User: The target is the bacterial CRISPR-associated endoribonuclease Cas2: MRIVLFFDLPTKTAKNKRDYIRFRKYLLNEGFEMMQWSVYTRICNNHESMEKRMNLVQKNLPPKGSVRALPVTEKQYTNMRLMLGEKTSNEEHLKINQMTLF

The starting nanobody is: DVQLVESGGGLVQPGGSLRLSCAASGFTFKNYAMGWFRQAPGKEREFIGAISAPGDRTYYADSEQGRFTISRDNSKNTLYLQMNSLRPEDTAVYYCAKAEHFERGDRLLEWIDYWGQGTLVTVSS

The predicted pose of the binder on its target:
């Protein structure tokens, strides 16, 4: 199981920037990795672990903006098509690590 | 502690090329956007360009006109600046910078928390 998380947060004011930094650091500390700009992913061991993670993110949301989370299976994630561009440096590392874990 | 160490500066002839490197340590490099800036003697620090944490987006100052390319290798914790077709006006100290958020232009300055020491590039015949 994997969570794909998308966010769009305001960054104009000093408070906006602090809230952005806090939420982004929360995600990184909780095992999310940035796949591409504003898109973060986290591997979850099973459906229960994924639901627990979704609930924890809900409790740690910033006060403004939008945050969307899409649970996917690993099969669905690996079937994602890179339709334009090249894999990011983070995607290359994540893919290699997934292969070595299996 | 956070350290950013630039290298690859030196004396180069007009029309020449240089590749600058910025070695990063003391933080998880792949989680942070990075920028390149320069400062010529007697001038303000000037934005060159920025690259997102995963490296999927770059933004360049309008004035650089396609001569410079920013890249990063997150496995080596290193940021690069490839400079081509160098001109005497490119003579400056070049700095890398760590940013909490990826932004375009001078707005990147609002997000920078650490600067490198700089590396001198001199373009002269």
């Amino acid at each position: 199981m994997r969570i794909v998380l998308f966010f769009d947060l305001p960054t104009k004011t000093a408070k906006n920037k602090r809230d952005y930094i806090r939420f982004r650091k929360y995600l990184l500390n909780e095992g999310f990795e940035m796949m591409q700009w504003s898109v973060y992913t986290r591997i979850c061991n099973n459906h229960e672990s994924m639901e627990k993670r979704m609930n924890l993110v809900q409790k740690n949301l910033p006060p403004k903006g939008s945050v969307r989370a899409l649970p996917v299976t690993e099969k669905q994630y690996t079937n994602m098509r890179l339709m334009l561009g090249e894999k990011t440096s983070n995607e290359e590392h994540l893919k290699i690590n997934q292969m070595t874990l299996f | 502690d956070v350290q950013l160490v630039e290298s690859g500066g030196g004396l180069v002839q007009p029309g020449g090329s240089l590749r600058l490197s910025c070695a990063a340590s003391g933080f998880t490099f792949k989680n942070y956007a990075m920028g390149w800036f320069r400062q010529a003697p007697g001038k303000e620090r000037e934005f060159i360009g920025a690259i997102s944490a995963p490296g999927d987006r770059t933004y360049y100052a309008d004035s650089e006109q396609g001569r410079f390319t920013i890249s990063r290798d997150n496995s080596k914790n290193t940021l690069y600046l490839q400079m081509n077709s160098l001109r005497p006006e490119d003579t400056a100290v070049y700095y890398c910078a760590k940013a909490e958020h990826f932004e375009r232009g001078d707005r990147l300055l609002e997000w920078i928390d650490y600067w490198g020491q700089g590396t001198l590039v001199t373009v002269s015949s």

How does it sit?

Reply: The structures and outcomes here are all predictions, with no measurements behind them. Numbering runs sequentially along each chain, not by an antibody scheme.

In CDR1, Lys30 forms a salt bridge with target Glu33, while Asn31 makes a backbone hydrogen bond to target Arg24 and touches Leu28. CDR2 lies against target Met34 through Trp37 and Thr88. CDR3 covers the target helix bearing Lys17, Tyr20 and Ile21 and reaches Thr11, Lys25 and Trp37. This design is the first template, the running best against which each variant is compared.

User: What does F102R do in CDR3?

Reply: Phe102 rests against target Trp37. Predicted binding is weaker with arginine, and the variant cannot be placed reliably. A flexible, charged side chain probably makes a poor substitute for the aromatic ring.

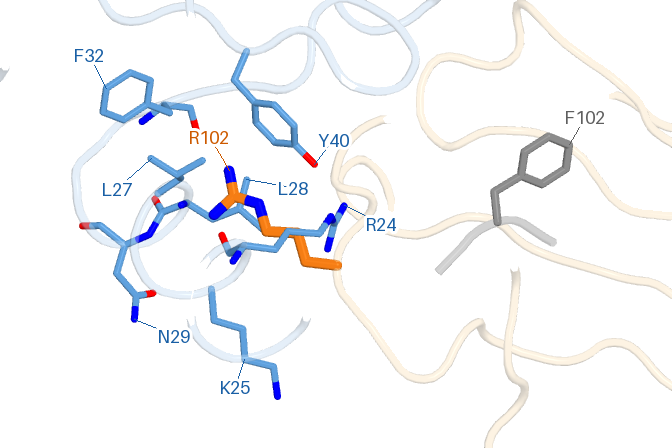
F102R overlaid on the template's pose near target Arg24, Leu28 and Phe32, with the old side chain gray, the new one orange and target residues blue. Throughout, dashed lines are the polar contacts of just the one model drawn; the discussion ignores those that don't recur across predictions.

User: And D56F in CDR2?

Reply: Asp56 touches target Gln36 and Thr88 and hydrogen-bonds to the Trp37 backbone. The substitution is predicted to be harmless but is not kept. Phe56 only grazes target Glu86 and binder Pro54 loses contacts, perhaps offset by a new salt bridge from binder Glu100 to target Arg24.

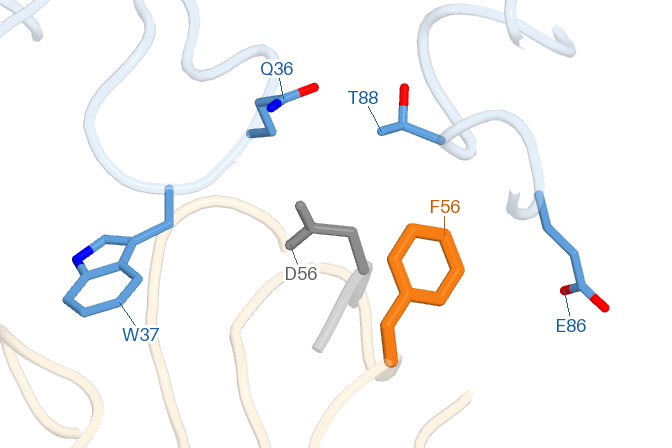
D56F with target Gln36, Trp37, Glu86 and Thr88.

User: What about G55E next door?

Reply: Gly55 has no lasting target contact. Glutamate is predicted to be helpful and enters the template. It lies against target Gln36 and hydrogen-bonds to the Trp37 backbone, where a carboxylate can accept a bond from the amide. That apparently outweighs contacts lost by binder Pro54, Asp56 and Arg57.

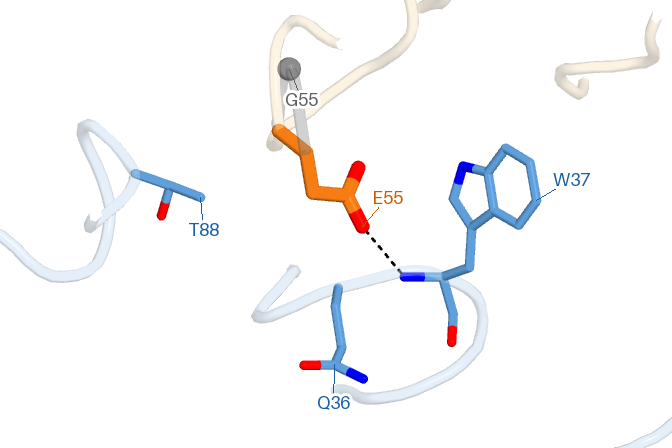
G55E with target Gln36, Trp37 and Thr88.

User: How does F102R/L108F fare?

Reply: In CDR3, Phe102 meets target Trp37, while Leu108 has no regular partner. The variant is far inferior by the score, with no dependable pose. Losing the ring at 102 is a plausible cause, though this pair alone cannot separate the substitutions.

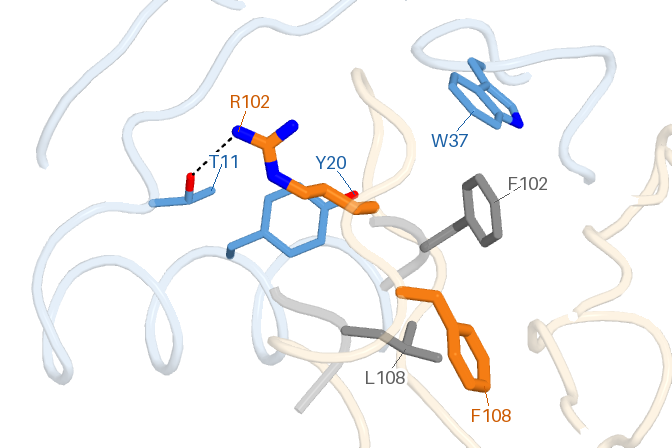
F102R/L108F with target Thr11, Tyr20 and Trp37.

User: And F102R alone on this template?

Reply: Phe102 still leans on target Trp37. Predicted binding is much weaker, and no convincing pose emerges. Arginine here is therefore enough for a large loss without L108F.

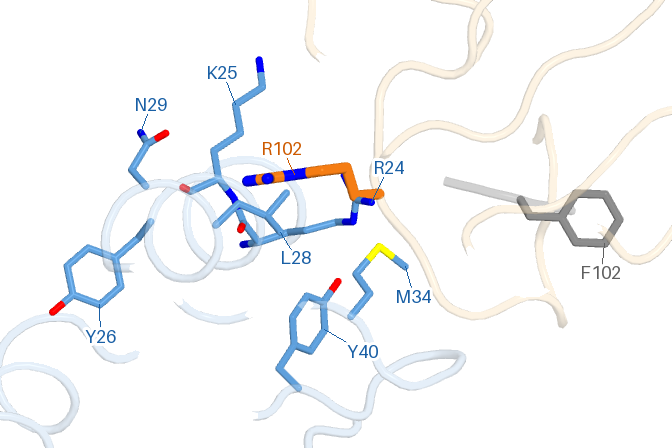
F102R overlaid on the template's pose near target Arg24, Leu28 and Met34.

User: What happens with A53T/R104E/L109R?

Reply: Ala53 in CDR2 brushes target Met34, while Arg104 and Leu109 in CDR3 make no consistent contact. The variant is superior by the score, and all three substitutions carry forward. Thr53 lightly touches target Arg24 and Met34, and the other two remain unengaged. These contacts do not explain the gain, and no single substitution can take the credit.

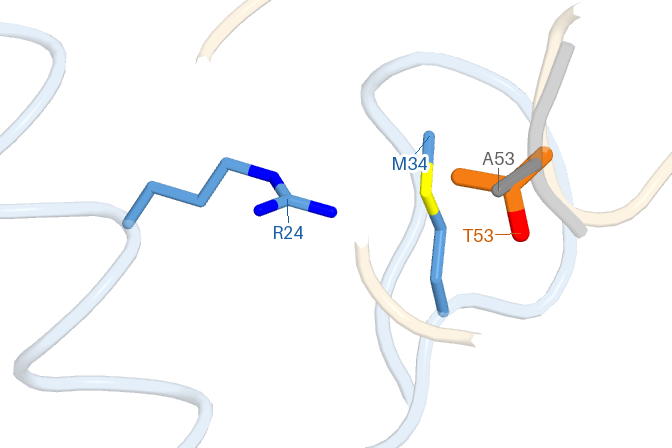
A53T with target Arg24 and Met34.

User: What about R107D?

Reply: Arg107 in CDR3 has no stable hold on the target. Reversing its charge is predicted to be harmful. Asp107 finds no partner either, and binder Glu103 gains a hydrogen bond to target Thr11. The contacts leave the loss unexplained, though loop shape or overall charge may matter.

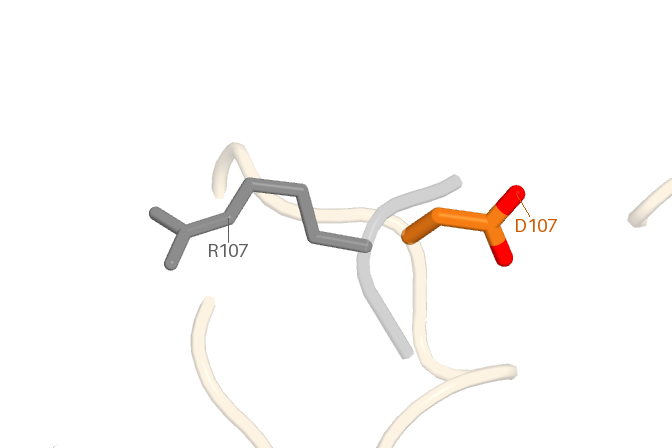
R107D, with no target residue close enough to draw.

User: How does T53P/P54I/E110D compare?

Reply: Thr53 skims target Arg24 and Met34, Pro54 sits against target Met34, Gln36 and Thr88, and Glu110 in CDR3 forms a salt bridge with target Lys17. This variant is inferior by the score. Pro53 contacts target Met34 and Trp37, and Ile54 meets target Met34, Met35 and Thr88. Asp110 still touches target Lys17 but lacks the salt bridge, which may contribute to the loss.

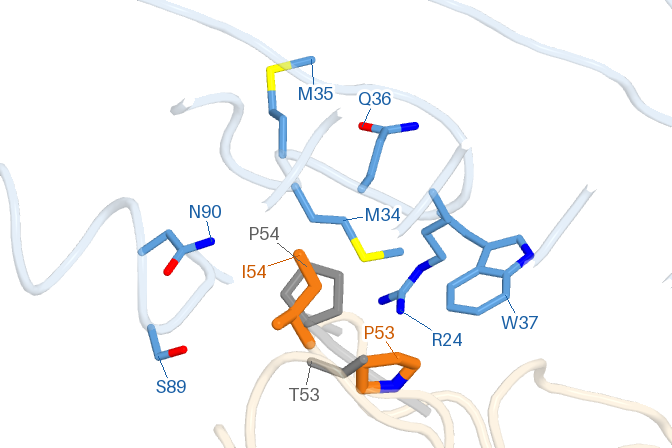
T53P/P54I with target Met34, Met35, Gln36 and Trp37.

User: And E55V/E100W/W111I?

Reply: Glu55 engages target Gln36 and the Trp37 backbone. In CDR3, Glu100 touches target Ile21 and pairs with Lys25, while Trp111 covers target Thr11, Lys17, Tyr20 and Ile21. Predicted binding is far weaker. The pose shifts: Trp100 takes over the patch Trp111 held, Ile111 disengages, and Val55 meets target Glu86 and Thr88. Binder Glu110 loses its salt bridge, and binder His101 leaves target Trp37. Filling the same patch from another position seems to disturb the surrounding interface.

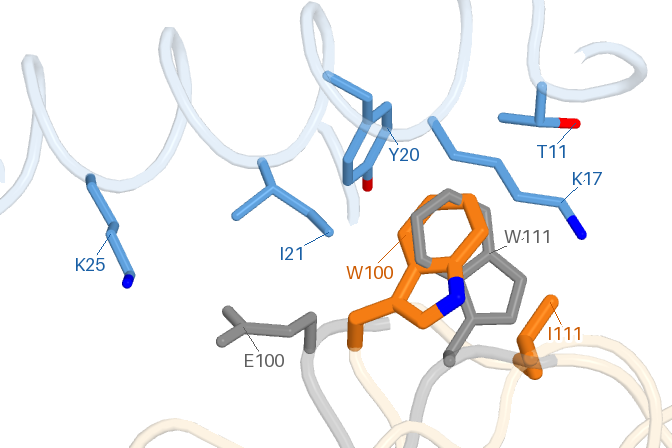
E100W/W111I with target Thr11, Lys17, Tyr20, Ile21 and Lys25.

User: What does Y32N/T53V/E103L do?

Reply: Tyr32 in CDR1 grazes target Arg24 and Lys25, Thr53 brushes target Arg24 and Met34, and Glu103 in CDR3 has no persistent contact. The combination is predicted to be very harmful and has no trustworthy pose. Such light contacts hardly explain this, although the tyrosine might help support the loops.

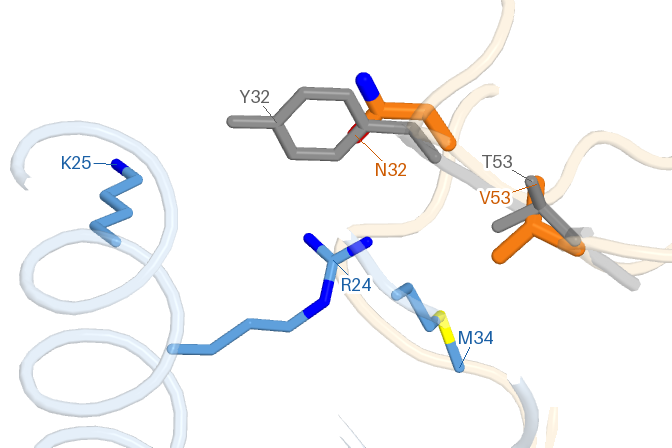
Y32N/T53V with target Arg24, Lys25 and Met34.

User: And T53V/H101M?

Reply: Thr53 has those same light contacts, while His101 in CDR3 touches target Tyr20 and Trp37 and hydrogen-bonds to Tyr20. Predicted binding is weaker. Both new residues keep their neighbours, but Met101 lacks the hydrogen bond, and binder Glu55 lets go of target Gln36 and Trp37. Each substitution removes a polar group, so either could be responsible.

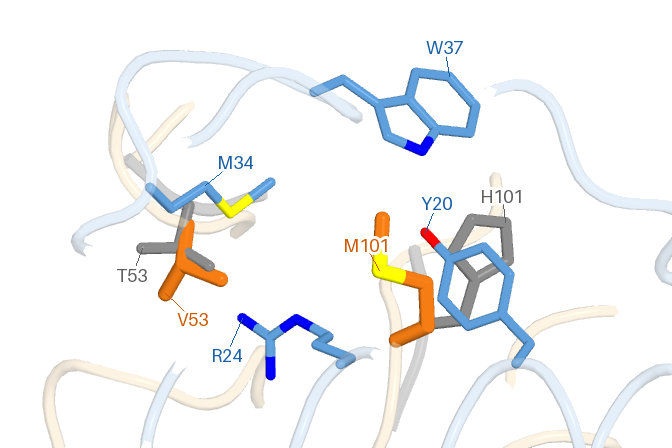
T53V/H101M with target Tyr20, Arg24, Met34 and Trp37.

User: What about K30R in CDR1?

Reply: In this template, Lys30 hydrogen-bonds to target Asn90. The variant is about level by the score, so lysine stays. Arg30 rests on target His93, and framework Asn74 gains a hydrogen bond to target Ser89, which suggests an even trade.

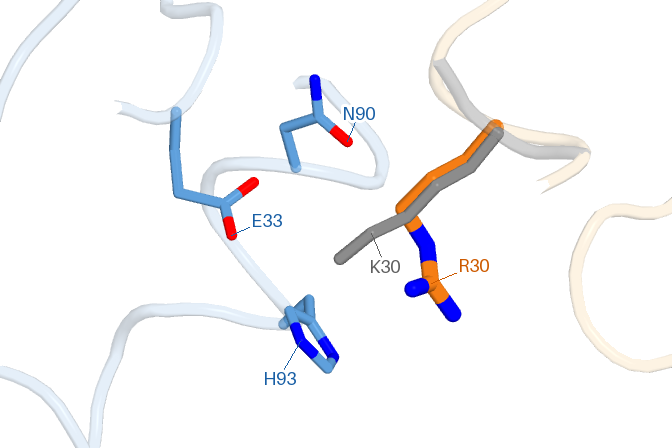
K30R with target Glu33, Asn90 and His93.

User: How does N31L/W111F fare?

Reply: Asn31 contacts target Arg24 and Leu28, and Trp111 spans target Thr11, Lys17, Tyr20 and Ile21. The pair is far inferior by the score, leaving the pose uncertain. Phenylalanine may be too small for the tryptophan's patch, but leucine could also disturb CDR1.

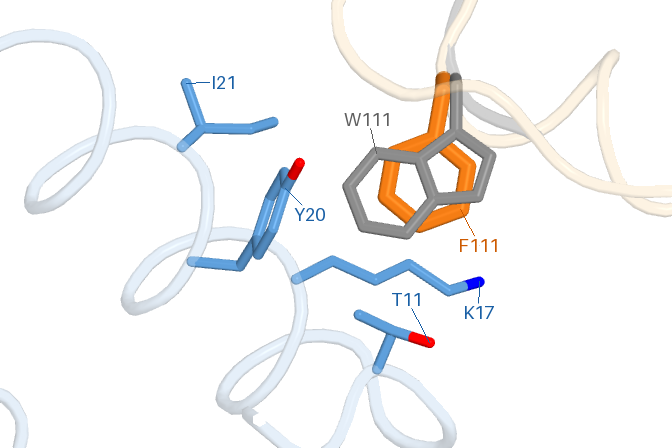
W111F with target Thr11, Lys17, Tyr20 and Ile21.

User: And E55M?

Reply: Glu55 touches target Gln36 and bonds to the Trp37 backbone. Methionine is predicted to be harmful. It only skims target Thr88. Since it has similar reach, the carboxylate is probably what matters here.

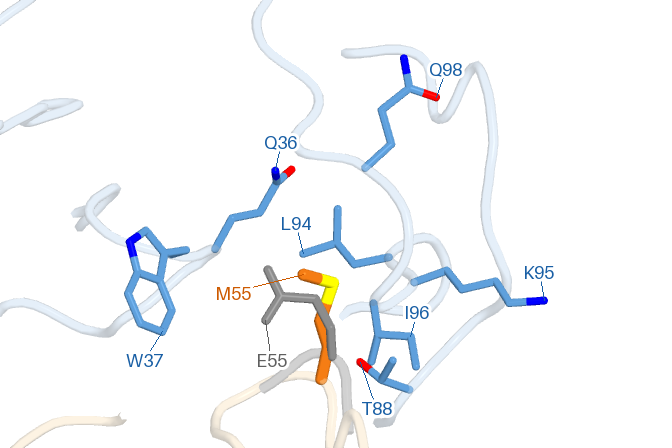
E55M with target Gln36, Trp37 and Thr88.

User: What does E110D do alone?

Reply: Glu110 lies along target Lys17 and forms a salt bridge with it. With aspartate, predicted binding is weaker. The side chains still touch, but the bridge is gone, and binder Glu55 slips off target Gln36. Aspartate has the same charge but is one methylene shorter, so reach is the likely problem.

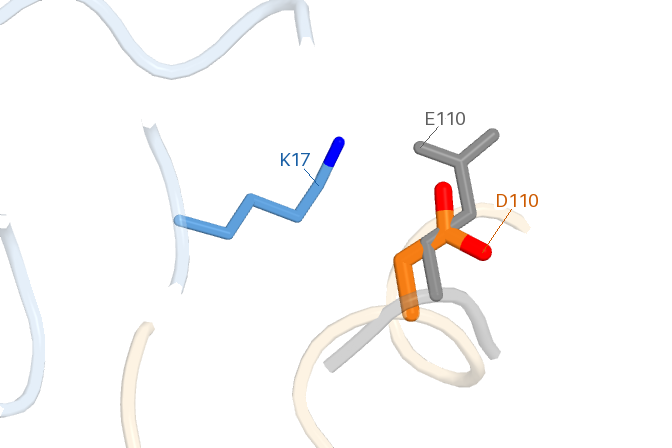
E110D with target Lys17.

User: What about N31K/P54I/E55R?

Reply: Asn31 meets target Arg24 and Leu28, Pro54 meets target Met34, Gln36 and Thr88, and Glu55 meets target Gln36 and Trp37. Together the substitutions are predicted to be strongly harmful, and no reliable placement results. Lysine near target Arg24 could be repelled, and arginine cannot accept a hydrogen bond as glutamate does, but neither effect is isolated.

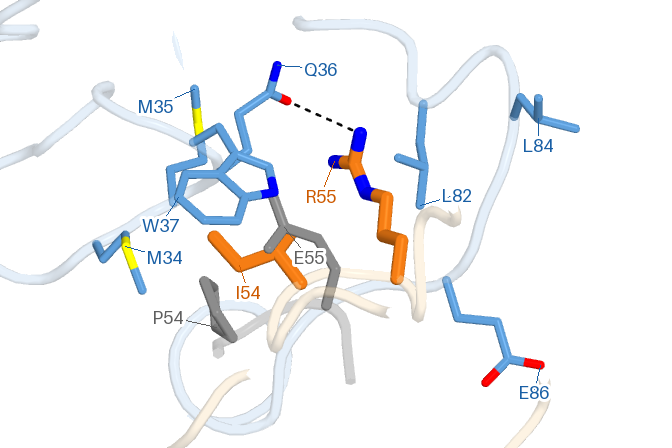
P54I/E55R with target Met34, Gln36, Trp37 and Glu86.

User: And E110D/W111E?

Reply: Glu110 pairs with target Lys17, and Trp111 covers the adjoining target patch around Tyr20 and Ile21. Predicted binding is much weaker, with the pose unresolved. The loss exceeds that of E110D alone, suggesting that a carboxylate poorly replaces a broad ring on this partly hydrophobic surface.

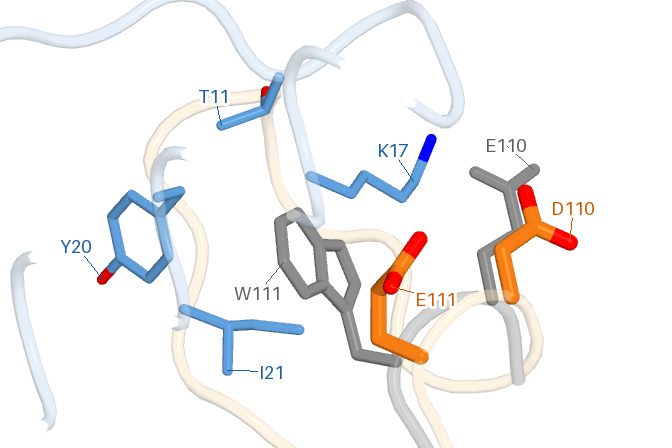
E110D/W111E overlaid on the template's pose, with target Thr11, Lys17, Tyr20 and Ile21.

User: How does P54S/D113S fare?

Reply: Pro54 lies against target Met34, Gln36 and Thr88, while Asp113 in CDR3 has no regular partner. Predicted binding is stronger, and this variant becomes the template. Neither serine holds the target, but binder Ala33 now touches target Trp37, binder Ser52 hydrogen-bonds to it, and binder Thr53 settles onto target Met34. Meanwhile, binder Glu55 loses its contacts, and binder Glu100 loses its bridge to target Lys25. Removing the rigid proline may let CDR2 resettle, though D113S could also contribute.

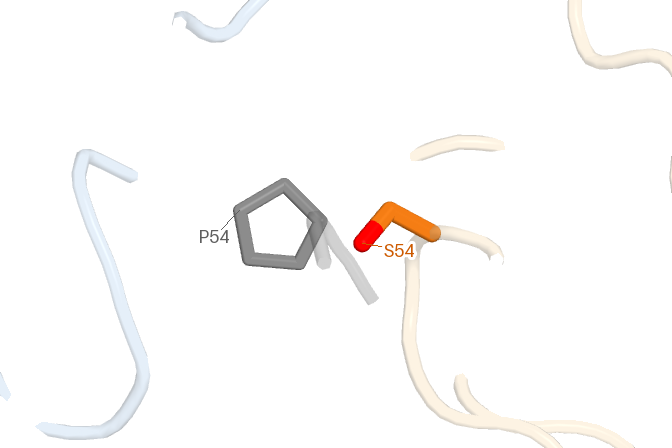
P54S with the earlier binder overlaid on the new pose and no target residue close enough to draw.

User: And F102R in this setting?

Reply: Phe102 remains against target Trp37. The variant is far inferior by the score and lacks a credible pose, again pointing to a need for the ring.

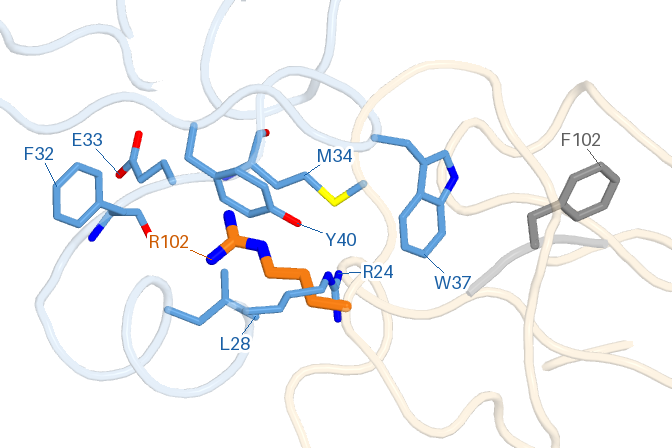
F102R overlaid on the template's pose near target Arg24, Met34 and Trp37.

User: Which design is best overall?

Reply: It carries A53T/P54S/G55E/R104E/L109R/D113S: DVQLVESGGGLVQPGGSLRLSCAASGFTFKNYAMGWFRQAPGKEREFIGAISTSEDRTYYADSEQGRFTISRDNSKNTLYLQMNSLRPEDTAVYYCAKAEHFEEGDRLREWISYWGQGTLVTVSS

Its predicted binding is far stronger than the starting design's, with moderate confidence in the modelled interface.

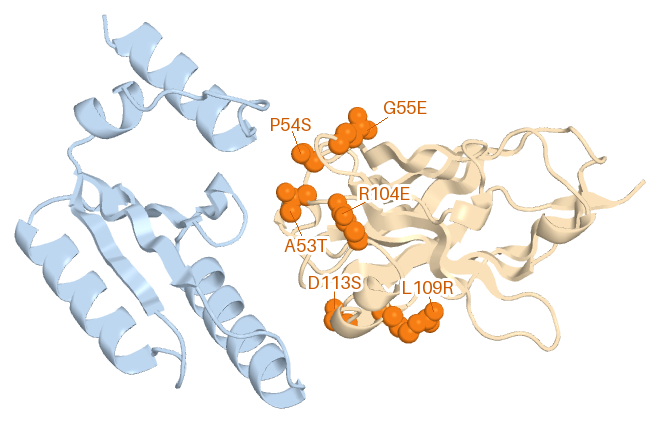
The whole final complex, with the target pale blue, the binder pale orange and side chains that differ from the start as orange spheres.

User: What does this target want from a binder?

Reply: The predictions favor a binder that holds two patches. At the target helix, they favor a large aromatic at binder 111, glutamate at 110 to reach target Lys17, and His101 hydrogen-bonding to target Tyr20. Binder Glu100 and Asn31 add contacts along the same helix. Around target Trp37, they favor the binder's Phe102 ring, accompanied by the small side chains of Ala33, Ser52 and Thr53.

Glutamate is preferred to glycine or methionine at binder 55, although its contacts do not persist in the final pose. Thr53, Ser54, Glu104, Arg109 and Ser113 in the binder are supported only as parts of combinations.

The predictions argue against arginine at 102, a shorter acid at 110 and aspartate at 107, even though that position has no direct partner. Every combination that replaces Trp111 also has much weaker predicted binding, so they favor keeping that tryptophan.